Designing a minibinder against an Actinomycetes MBL fold metallo-hydrolase

The site on this Actinomycetes MBL fold metallo-hydrolase poses a problem of mixed chemistry. Where a helix runs out into neighbouring loops, acidic side chains, arginines, exposed backbone and small nonpolar patches lie close together, and a binder has to accommodate them all on one face. The structures and outcomes described here are computed predictions, and none has been checked by experiment.

Target sequence: MSLKLTKKTHACVRLEKDGRTLVIDPGAFSEADAALGADAVLVTHEHPDHFAEDRLRAALEANPAAEIWTLRSVAEKVSAAFPGRVHTVGHGDAFSAAGFDVQVHGELHAVIHPDLPRITNVGFLVDGSLFHPGDALTVPDHPVDTLMLPVQAPWSKISEVIEYVREVGPRRAIDIHDALLTDLARPIYDTHLGNLGGADHTRLSPGDSADL

Starting binder sequence: SERVRRAIAFLRESLERQRPILPEAVYEALAAILRGADSPDDLARNFARNIGLVEGLTDERSRKQALRFLRRIRRYVGPPRGFARLLREVARRR

This is the structural model for those sequences.
């Protein structure tokens, strides 16, 4: 069975395999129903564009078997609301969630500015193949077939994003963290990432799917 | 091992995907290091045999791109005997 990716708004992605659904980063910028039907939810870090308790509540209430894997800063915020269903993970951990094999890579959010506290962030490598870095340019010590590429943020330049794709060296890069780009900016990013990243660069609209 | 062989195959495919963005001398050096390798020891021997191609990369951009890919080899295959030492030696030289 192939792994199917569905892009949701911003950083949220849905992965489906063998009748099971794993959702990553159903935050406040994502569709209100983005995590519905999930058997597992992964959260990379605490920022509201990646983490929203109401999205998690909707998913866990709709599916009593659903569980959450996330780093300590998020787990501390939500464990009381979902007792026994929130698992704290960190860099170097590996686990199975709803039939998906997951490795955890990374520890820190990208620097926004040195005068701001640097919070934690983890990335998730799913089935040894798809890497979602959250809000970091973490290079895993494992080959990556499909990189979920955070293309635009207040903390990045496109040159840094291009260098990141080159450093990871994936077969394919699919845009995430793209909700703040205007329609005027999108083709400019597509051109530079496509010409300079060294991977098969793809932009999916929210709701579009790809077989991995 | 099978994991290592798959990692080396992925690295060869990655090199070919990155060829259009690499200077030709960088591509040639990296291709020589990967050619025919099935093991960490093969990679170390190929690196040693071809170290002159890497040391011959004198411009900053070419040197940066070669070292980036060599660090990825080390990262994905694990520390091959001798490979990490050669990489440190090349990184110290201009």
């Amino acid at each position: 069975m192939s792994l199917k990716l569905t892009k949701k708004t911003h950083a949220c992605v849905r992965l489906e395999k063998d009748g099971r659904t794993l959702v990553i980063d159903p935050g406040a910028f994502s569709e209100a129903d983005a995590a519905l039907g999930a058997d597992a939810v992964l959260v990379t870090h605490e920022h509201p564009d990646h983490f929203a308790e109401d999205r998690l509540r909707a998913a866990l209430e709709a599916n009593p078997a659903a569980e959450i894997w996330t780093l300590r800063s998020v787990a501390e915020k939500v464990s009381a609301a979902f007792p026994g269903r929130v698992h704290t993970v960190g860099h170097g951990d590996a686990f199975s969630a709803a039939g998906f094999d997951v490795q955890v890579h990374g520890e820190l959010h990208a620097v926004i500015h040195p005068d701001l506290p640097r919070i934690t962030n983890v990335g998730f490598l799913v089935d040894g193949s798809l890497f979602h870095p959250g809000d970091a340019l973490t290079v895993p010590d494992h080959p990556v077939d499909t990189l979920m590429l955070p293309v635009q943020a207040p903390w990045s330049k496109i040159s840094e994003v291009i260098e990141y794709v080159r450093e990871v060296g994936p077969r394919r890069a699919i845009d995430i963290h793209d909700a703040l780009l205007t329609d005027l900016a999108r083709p400019i990013y597509d051109t530079h990432l496509g010409n300079l990243g060294g991977a098969d660069h793809t932009r999916l609209s929210p709701g579009d799917s790809a077989d991995l | 091992s099978e994991r290592v062989r798959r990692a080396i195959a992925f690295l060869r495919e990655s090199l070919e995907r990155q060829r259009p963005i690499l200077p030709e001398a960088v591509y040639e050096a990296l291709a020589a290091i990967l050619r025919g390798a099935d093991s960490p020891d093969d990679l170390a021997r190929n690196f040693a045999r071809n170290i002159g191609l890497v040391e011959g990369l004198t411009d900053e951009r070419s040197r940066k791109q070669a070292l980036r890919f060599l660090r990825r080899i080390r990262r994905y295959v694990g520390p091959p005997r001798g490979f990490a030492r050669l990489l440190r030696e090349v990184a110290r030289r201009r």

The binder has 94 residues, so every higher residue number belongs to the target. It starts with F10, S14, R17, Q18 and I21 of helix 1 and R68, R72, R75 and Y76 of helix 4 at the interface, mostly facing target segments D141 to V144 and E163 to R171. Each variant is made from the current lead, the best design so far, and is compared with it.

1. R75Y replaces a helix 4 arginine that rests against target D141 and forms a salt bridge with E167. Predicted affinity falls sharply, and the starting design remains the current lead. The variant has no reliable placement on the target, so its contacts cannot be read. Probably a neutral, rigid ring cannot stand in for a flexible cation beside these acidic residues.

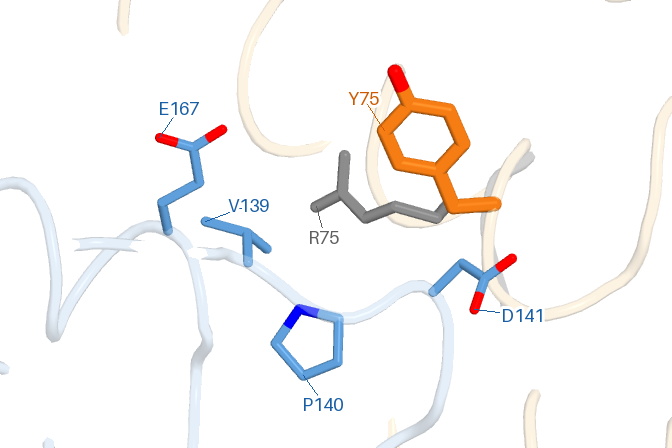
R75Y is shown near target V139, P140, D141 and E167, with the old side chain gray, the new one orange and target residues blue. Dashes in these pictures mark polar contacts in a single prediction; only those that persist from model to model count as bonds in the text.

2. Q65H+Y76K changes a helix 4 glutamine that grazes target R166 and a tyrosine that lies along D141, H142 and P143 while hydrogen bonding to the V168 backbone. This is expected to be a much weaker binder and is set aside. No dependable binding mode emerges. Putting a charge where the ring covered the loop is a plausible cause, though the mutations are not tested separately.

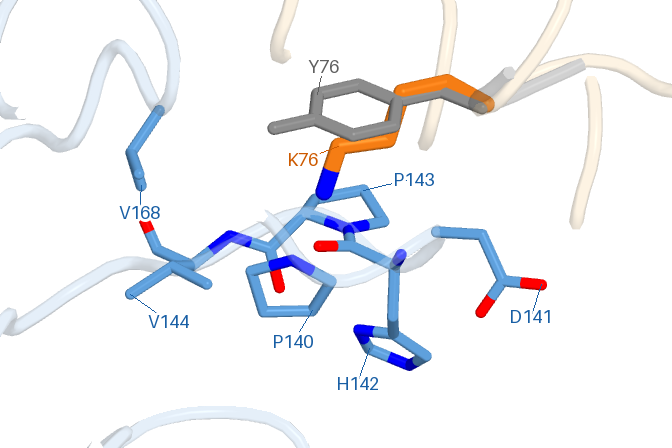
Y76K is overlaid on the earlier design's pose, beside target P140 to V144 and V168.

3. K64E+Q65W alters neighbours on helix 4 that only brush the target, K64 at E163 and Q65 at R166. Predicted affinity rises substantially, and this variant becomes the current lead. W65 now lies against target R166, while E64 has no persistent partner. Binder R71 gains a salt bridge to E167, and R72 gives up its hydrogen bonds to the R166 and E167 backbone. An indole is a good surface for an arginine to rest on, which may explain the gain, but the credit cannot be divided between the mutations.

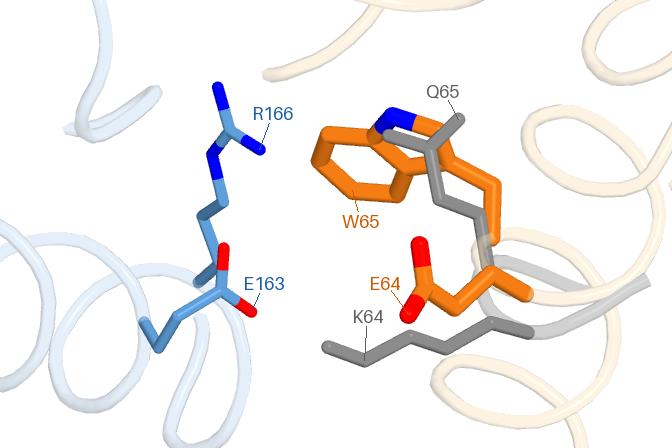
K64E+Q65W is shown with target E163 and R166.

4. D38E lengthens an acidic side chain in a binder loop that makes no lasting contact with the target. Predicted affinity is essentially unchanged, and the mutation is not kept. E38 finds no partner either, as seems reasonable for a conservative change away from the interface.

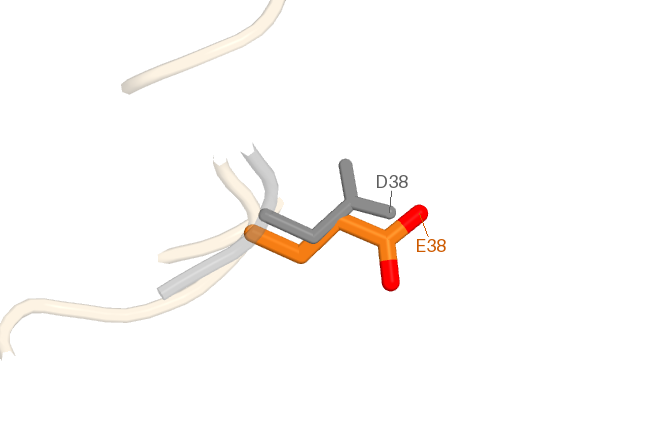
D38E is shown with no target residue close enough to draw.

5. R61Y puts an aromatic ring on helix 4 in place of an arginine with no stable target contact. The mutation is expected to hurt, so R61 stays. Y61 just reaches target R166, and binder R72 regains a hydrogen bond to that residue's backbone. These contacts do not explain the loss, although removing positive charge near an acidic stretch may contribute.

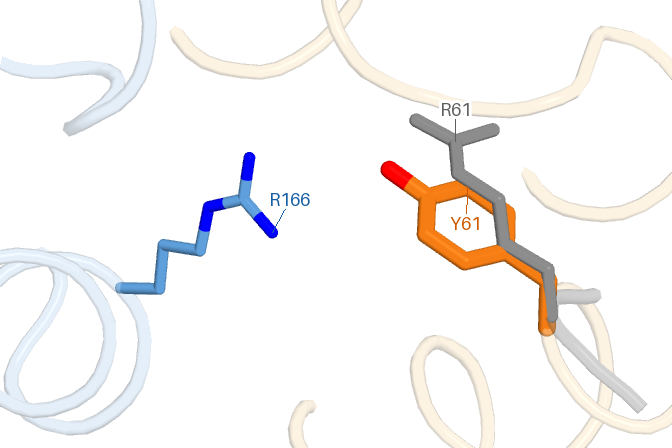
R61Y is shown beside target R166.

6. E55R reverses a charge on helix 3, at a position that does not engage the target. Predicted affinity decreases, and the current lead stands. R55 makes no steady contact either, but helix 4 rearranges its interactions. R71 loses its salt bridge to target E167, R75 loses contact with V139 and its hydrogen bond to the E167 backbone, and R61 approaches the like-charged R166. Although binder R72 picks up V168, the net effect appears to be an indirect disturbance of the interface.

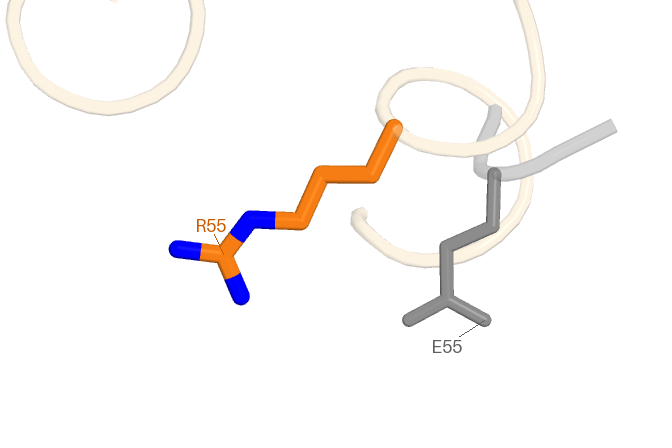
E55R is shown with no target residue within drawing distance.

7. P40A removes a helix 3 proline that has no regular contact with the target. It is expected neither to help nor to hurt, and P40 is retained. The alanine also stays out of the interface, suggesting that binding depends little on the proline ring here.

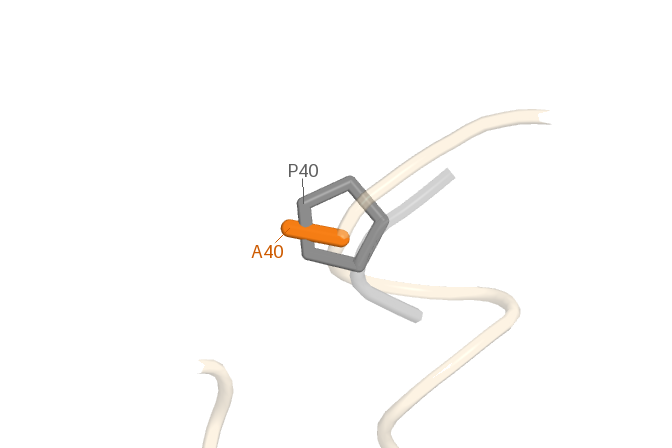
P40A is shown with no target residue near enough to include.

8. Y76F takes the hydroxyl off the tyrosine that covers target D141, H142 and P143 and hydrogen bonds to the V168 backbone. This is expected to reduce affinity and is not carried forward. F76 covers the same loop residues, but the hydrogen bond is gone. The likely reading is that an aromatic ring in this spot benefits from a polar anchor.

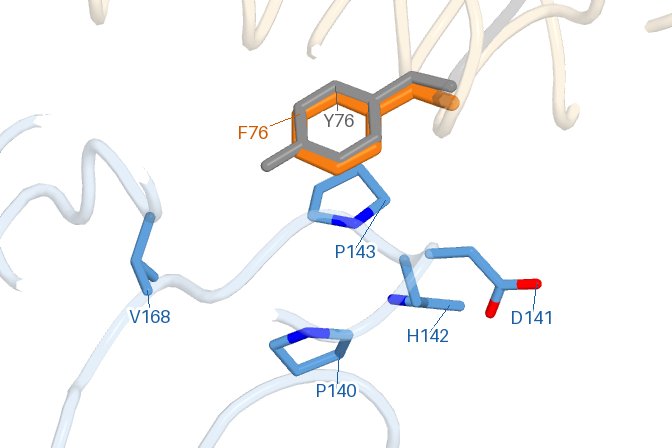
Y76F is shown against target P140 to P143 and V168.

9. R72P places a proline within helix 4, replacing an arginine that now only skims target R166 through G169. Predicted affinity falls steeply, and the variant is dropped. P72 makes glancing contact with E167, which loses its salt bridge to binder R71 and its backbone hydrogen bond to R75, while binder Q18 meets target G198. Proline lacks the amide hydrogen that a helix needs, so distortion may add to the cost of losing the arginine.

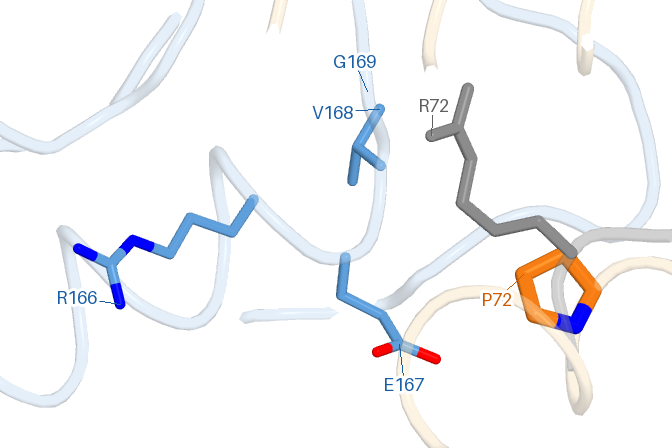
R72P is shown alongside target R166, E167, V168 and G169.

10. R68S+R75M removes two helix 4 arginines. R68 forms salt bridges with target E163 and E167 and lies against R166, while R75 touches V139 and D141 and holds E167 by both side chain and backbone. The pair is expected to hurt greatly, and neither mutation is kept. The binder can no longer be placed with confidence. Neither serine nor methionine can form a salt bridge, so the loss of charge pairing is the probable cause.

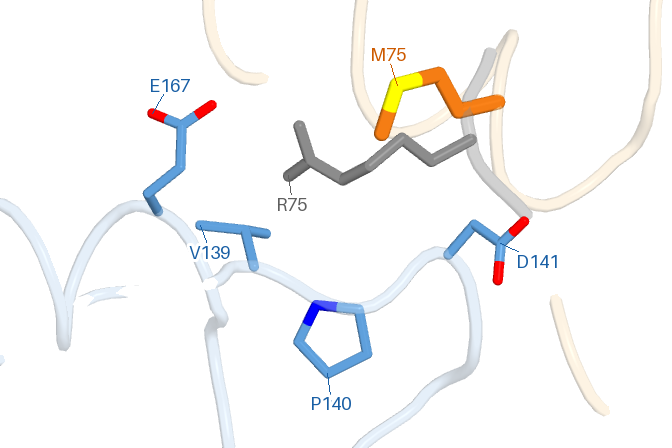
R75M is overlaid on the earlier design's pose, near target V139, P140, D141 and E167.

11. R72I substitutes a branched hydrocarbon for the arginine that lightly touches target R166 through G169. The result is expected to be a far weaker binder, so R72 stays. I72 settles against G169, and helix 1 changes partners: F10 leaves target P143 and V144 for R171, S14 loses its hydrogen bond to G169, and R17 and Q18 reach G198. The exposed backbone at the end of the target helix seems to suit a long hydrogen bond donor better than a nonpolar group.

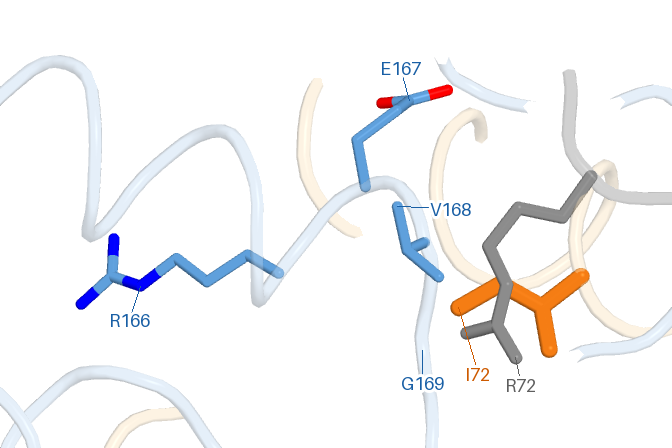
R72I is shown with target R166 through G169.

12. L57I+R61Y combines mutations in a binder loop and in helix 4, where neither original residue holds a target contact. Predicted affinity decreases markedly, leaving the current lead in place. I57 stays off the target, while Y61 leans on E163 and hydrogen bonds to E163 and R166. Binder R72 gains backbone hydrogen bonds, but R68 loses its E167 salt bridge and its contact with R166. Since R61Y alone costs less, L57I probably adds to the damage, though the contacts do not show how.

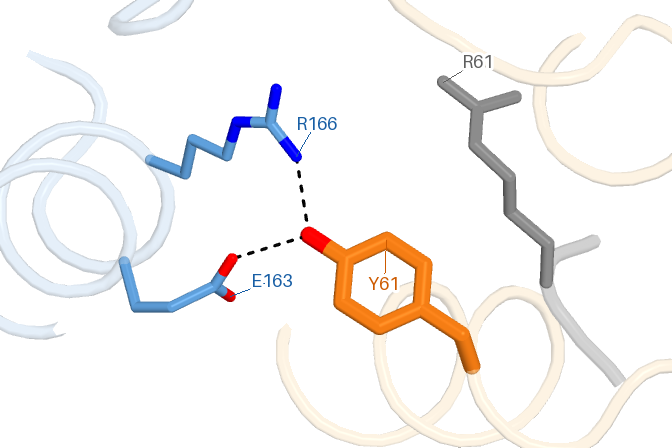
R61Y is shown with target E163 and R166.

13. F10V+Y76N shrinks two aromatic residues: F10 of helix 1, which sits on target P143 and V144, and Y76, which spans D141 to P143 and bonds to the V168 backbone. This is expected to reduce affinity severely, and the variant is discarded. No convincing arrangement of the complex is found. Both rings cover the same loop, so the pair may strip away too much nonpolar contact at once.

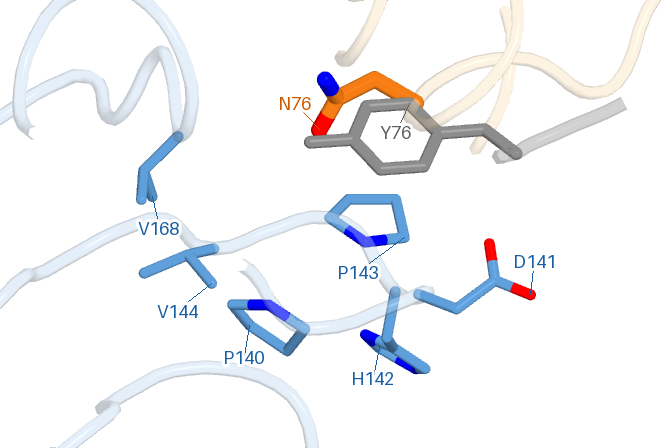
Y76N is shown near target P140 to V144 and V168.

14. F10V alone shortens the helix 1 side chain lying over target P143 and V144. Predicted affinity falls, though less than with Y76N alongside, and F10 is kept. V10 still meets P143 but no longer reaches V144, and binder R72 gains a hydrogen bond to the R166 backbone. Valine apparently has suitable chemistry for this nonpolar patch but too little reach.

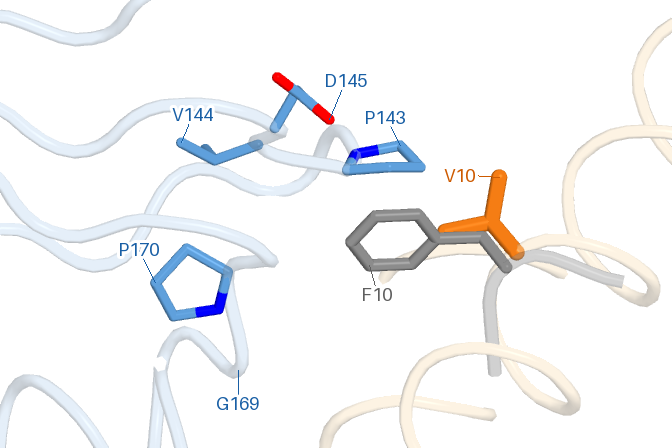
F10V is shown among target P143, V144, D145, G169 and P170.

15. R75K keeps the positive charge at the position that contacts target V139 and D141 and grips E167 through a salt bridge and a backbone hydrogen bond. The variant is expected to be a weaker binder and is not adopted. K75 only brushes V139 and D141, and binder R68 and R71 also lose their salt bridges to E167. Charge alone seems insufficient; the longer reach and flat, hydrogen bonding guanidinium of arginine probably help organize this cluster.

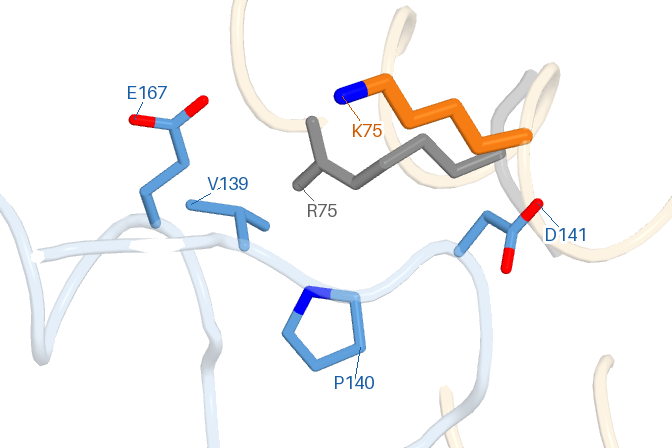
R75K is shown beside target V139, P140, D141 and E167.

16. R68Q+R75K makes the same lysine substitution at the arginine facing target V139, D141 and E167, and also neutralizes the one paired with E163 and E167. Predicted affinity decreases greatly, so both arginines stay. Q68 scarcely reaches E167, and K75 rests on D141. Binder R71 loses its salt bridge and Y76 its hydrogen bond, while R61 pairs with E163 and R72 bonds to the E167 backbone. The larger loss than with R75K alone suggests that R68 makes a contribution of its own.

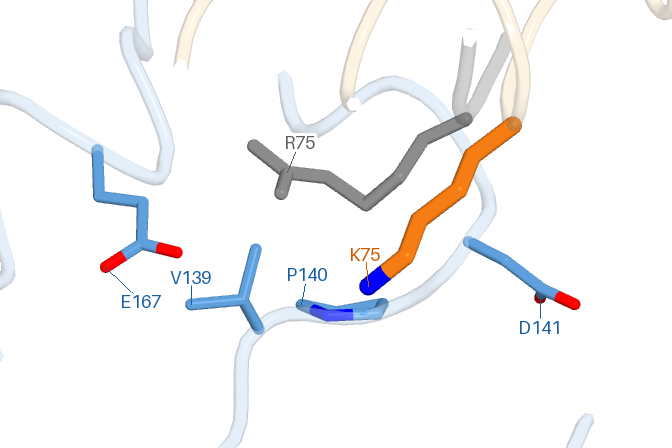
The R75K mutation of this pair is shown with target V139, P140, D141 and E167.

17. Y76I puts a branched aliphatic side chain in place of the ring that lies on target D141, H142 and P143 and bonds to the V168 backbone. It is expected to enhance affinity greatly, and the variant becomes the current lead. I76 sits on H142 and P143, without the hydrogen bond. Binder F10 and S14 close onto G169 and R61 pairs with E163, while R68 moves away from the like-charged R166 and gives up its E167 salt bridge. R72 now engages the target backbone extensively, including at V168. A compact hydrophobe may preserve the loop contact while making room for its neighbours to settle, which phenylalanine would be too bulky to do.

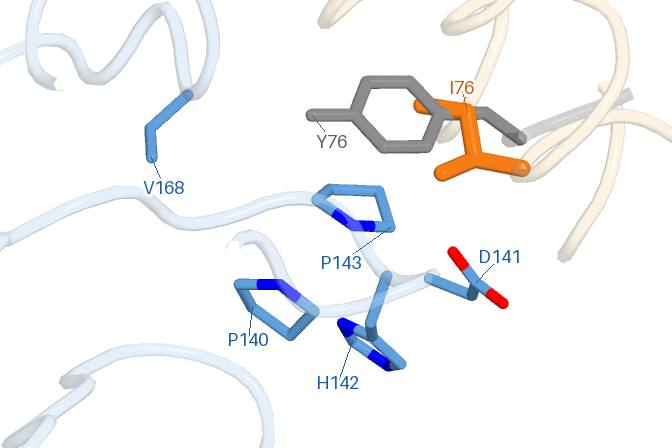
Y76I is shown against target P140 to P143 and V168.

18. R17V+R72L replaces an arginine on each contacting helix. R17 hydrogen bonds to the backbone of target G169 and P170 and lies along R171. R72 rests on V139 and V168 and bonds to the backbone of P140, H142, E167 and V168. Predicted affinity falls a long way, and the current lead is unchanged. The variant has no trustworthy docked position. Neither new side chain can donate a hydrogen bond, which probably explains the loss, though the share due to each is unknown.

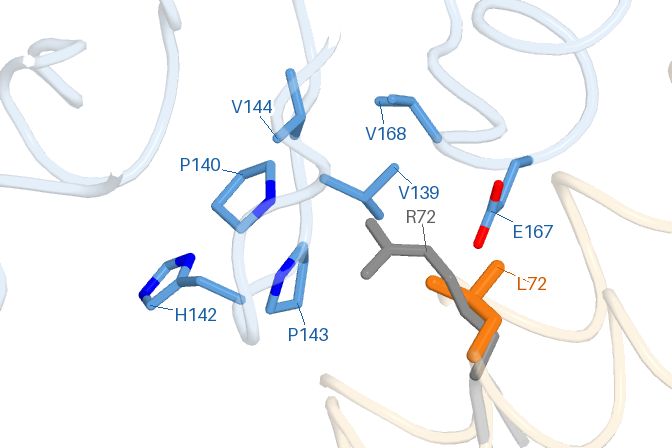
R72L is overlaid on the earlier design's pose, among target V139, P140, H142, P143, V144, E167 and V168.

The best design overall is variant 17, which carries K64E+Q65W+Y76I. It is expected to be a much stronger binder than the starting design, and its interface is predicted with confidence.

Final binder sequence: SERVRRAIAFLRESLERQRPILPEAVYEALAAILRGADSPDDLARNFARNIGLVEGLTDERSREWALRFLRRIRRIVGPPRGFARLLREVARRR

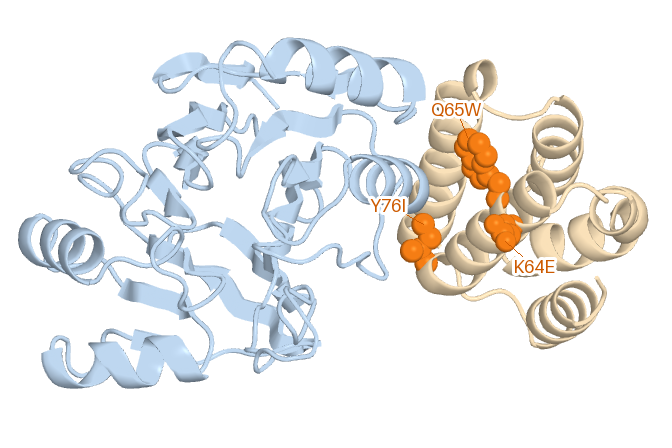
The whole final complex is shown with the target pale blue, the binder pale orange and the side chains that differ from the start as orange spheres.

For this target, the predictions favor a binder that offers arginines to the acidic side chains and exposed backbone. On helix 4, R75 pairs with target E167, R68 and R61 pair with E163, and R72 links the backbone of the P140 to H142 loop with that of E167 and V168. On helix 1, S14, R17 and Q18 add hydrogen bonds to the target backbone, although none of them is mutated on its own.

Around this polar centre, the predictions favor nonpolar side chains of well-matched size. Binder position 10 does better with a phenylalanine that spans target P143 and V144, whereas position 76 does best with a compact isoleucine on H142 and P143. Binder W65 and I21 lie against target R166, with the tryptophan's predicted benefit seen only together with K64E.

The changes to avoid are replacing the interface arginines, even with lysine at 75, putting proline or an aliphatic residue at 72, shrinking F10, and using phenylalanine at 76. Lysine and asparagine at 76 also look unfavorable, though they appear only in double mutants. Away from the interface, the mild changes at 38 and 40 make little difference, but the charge reversal at 55 lowers predicted affinity, so even a residue that does not touch the target should be chosen to leave the helix 4 arginines undisturbed.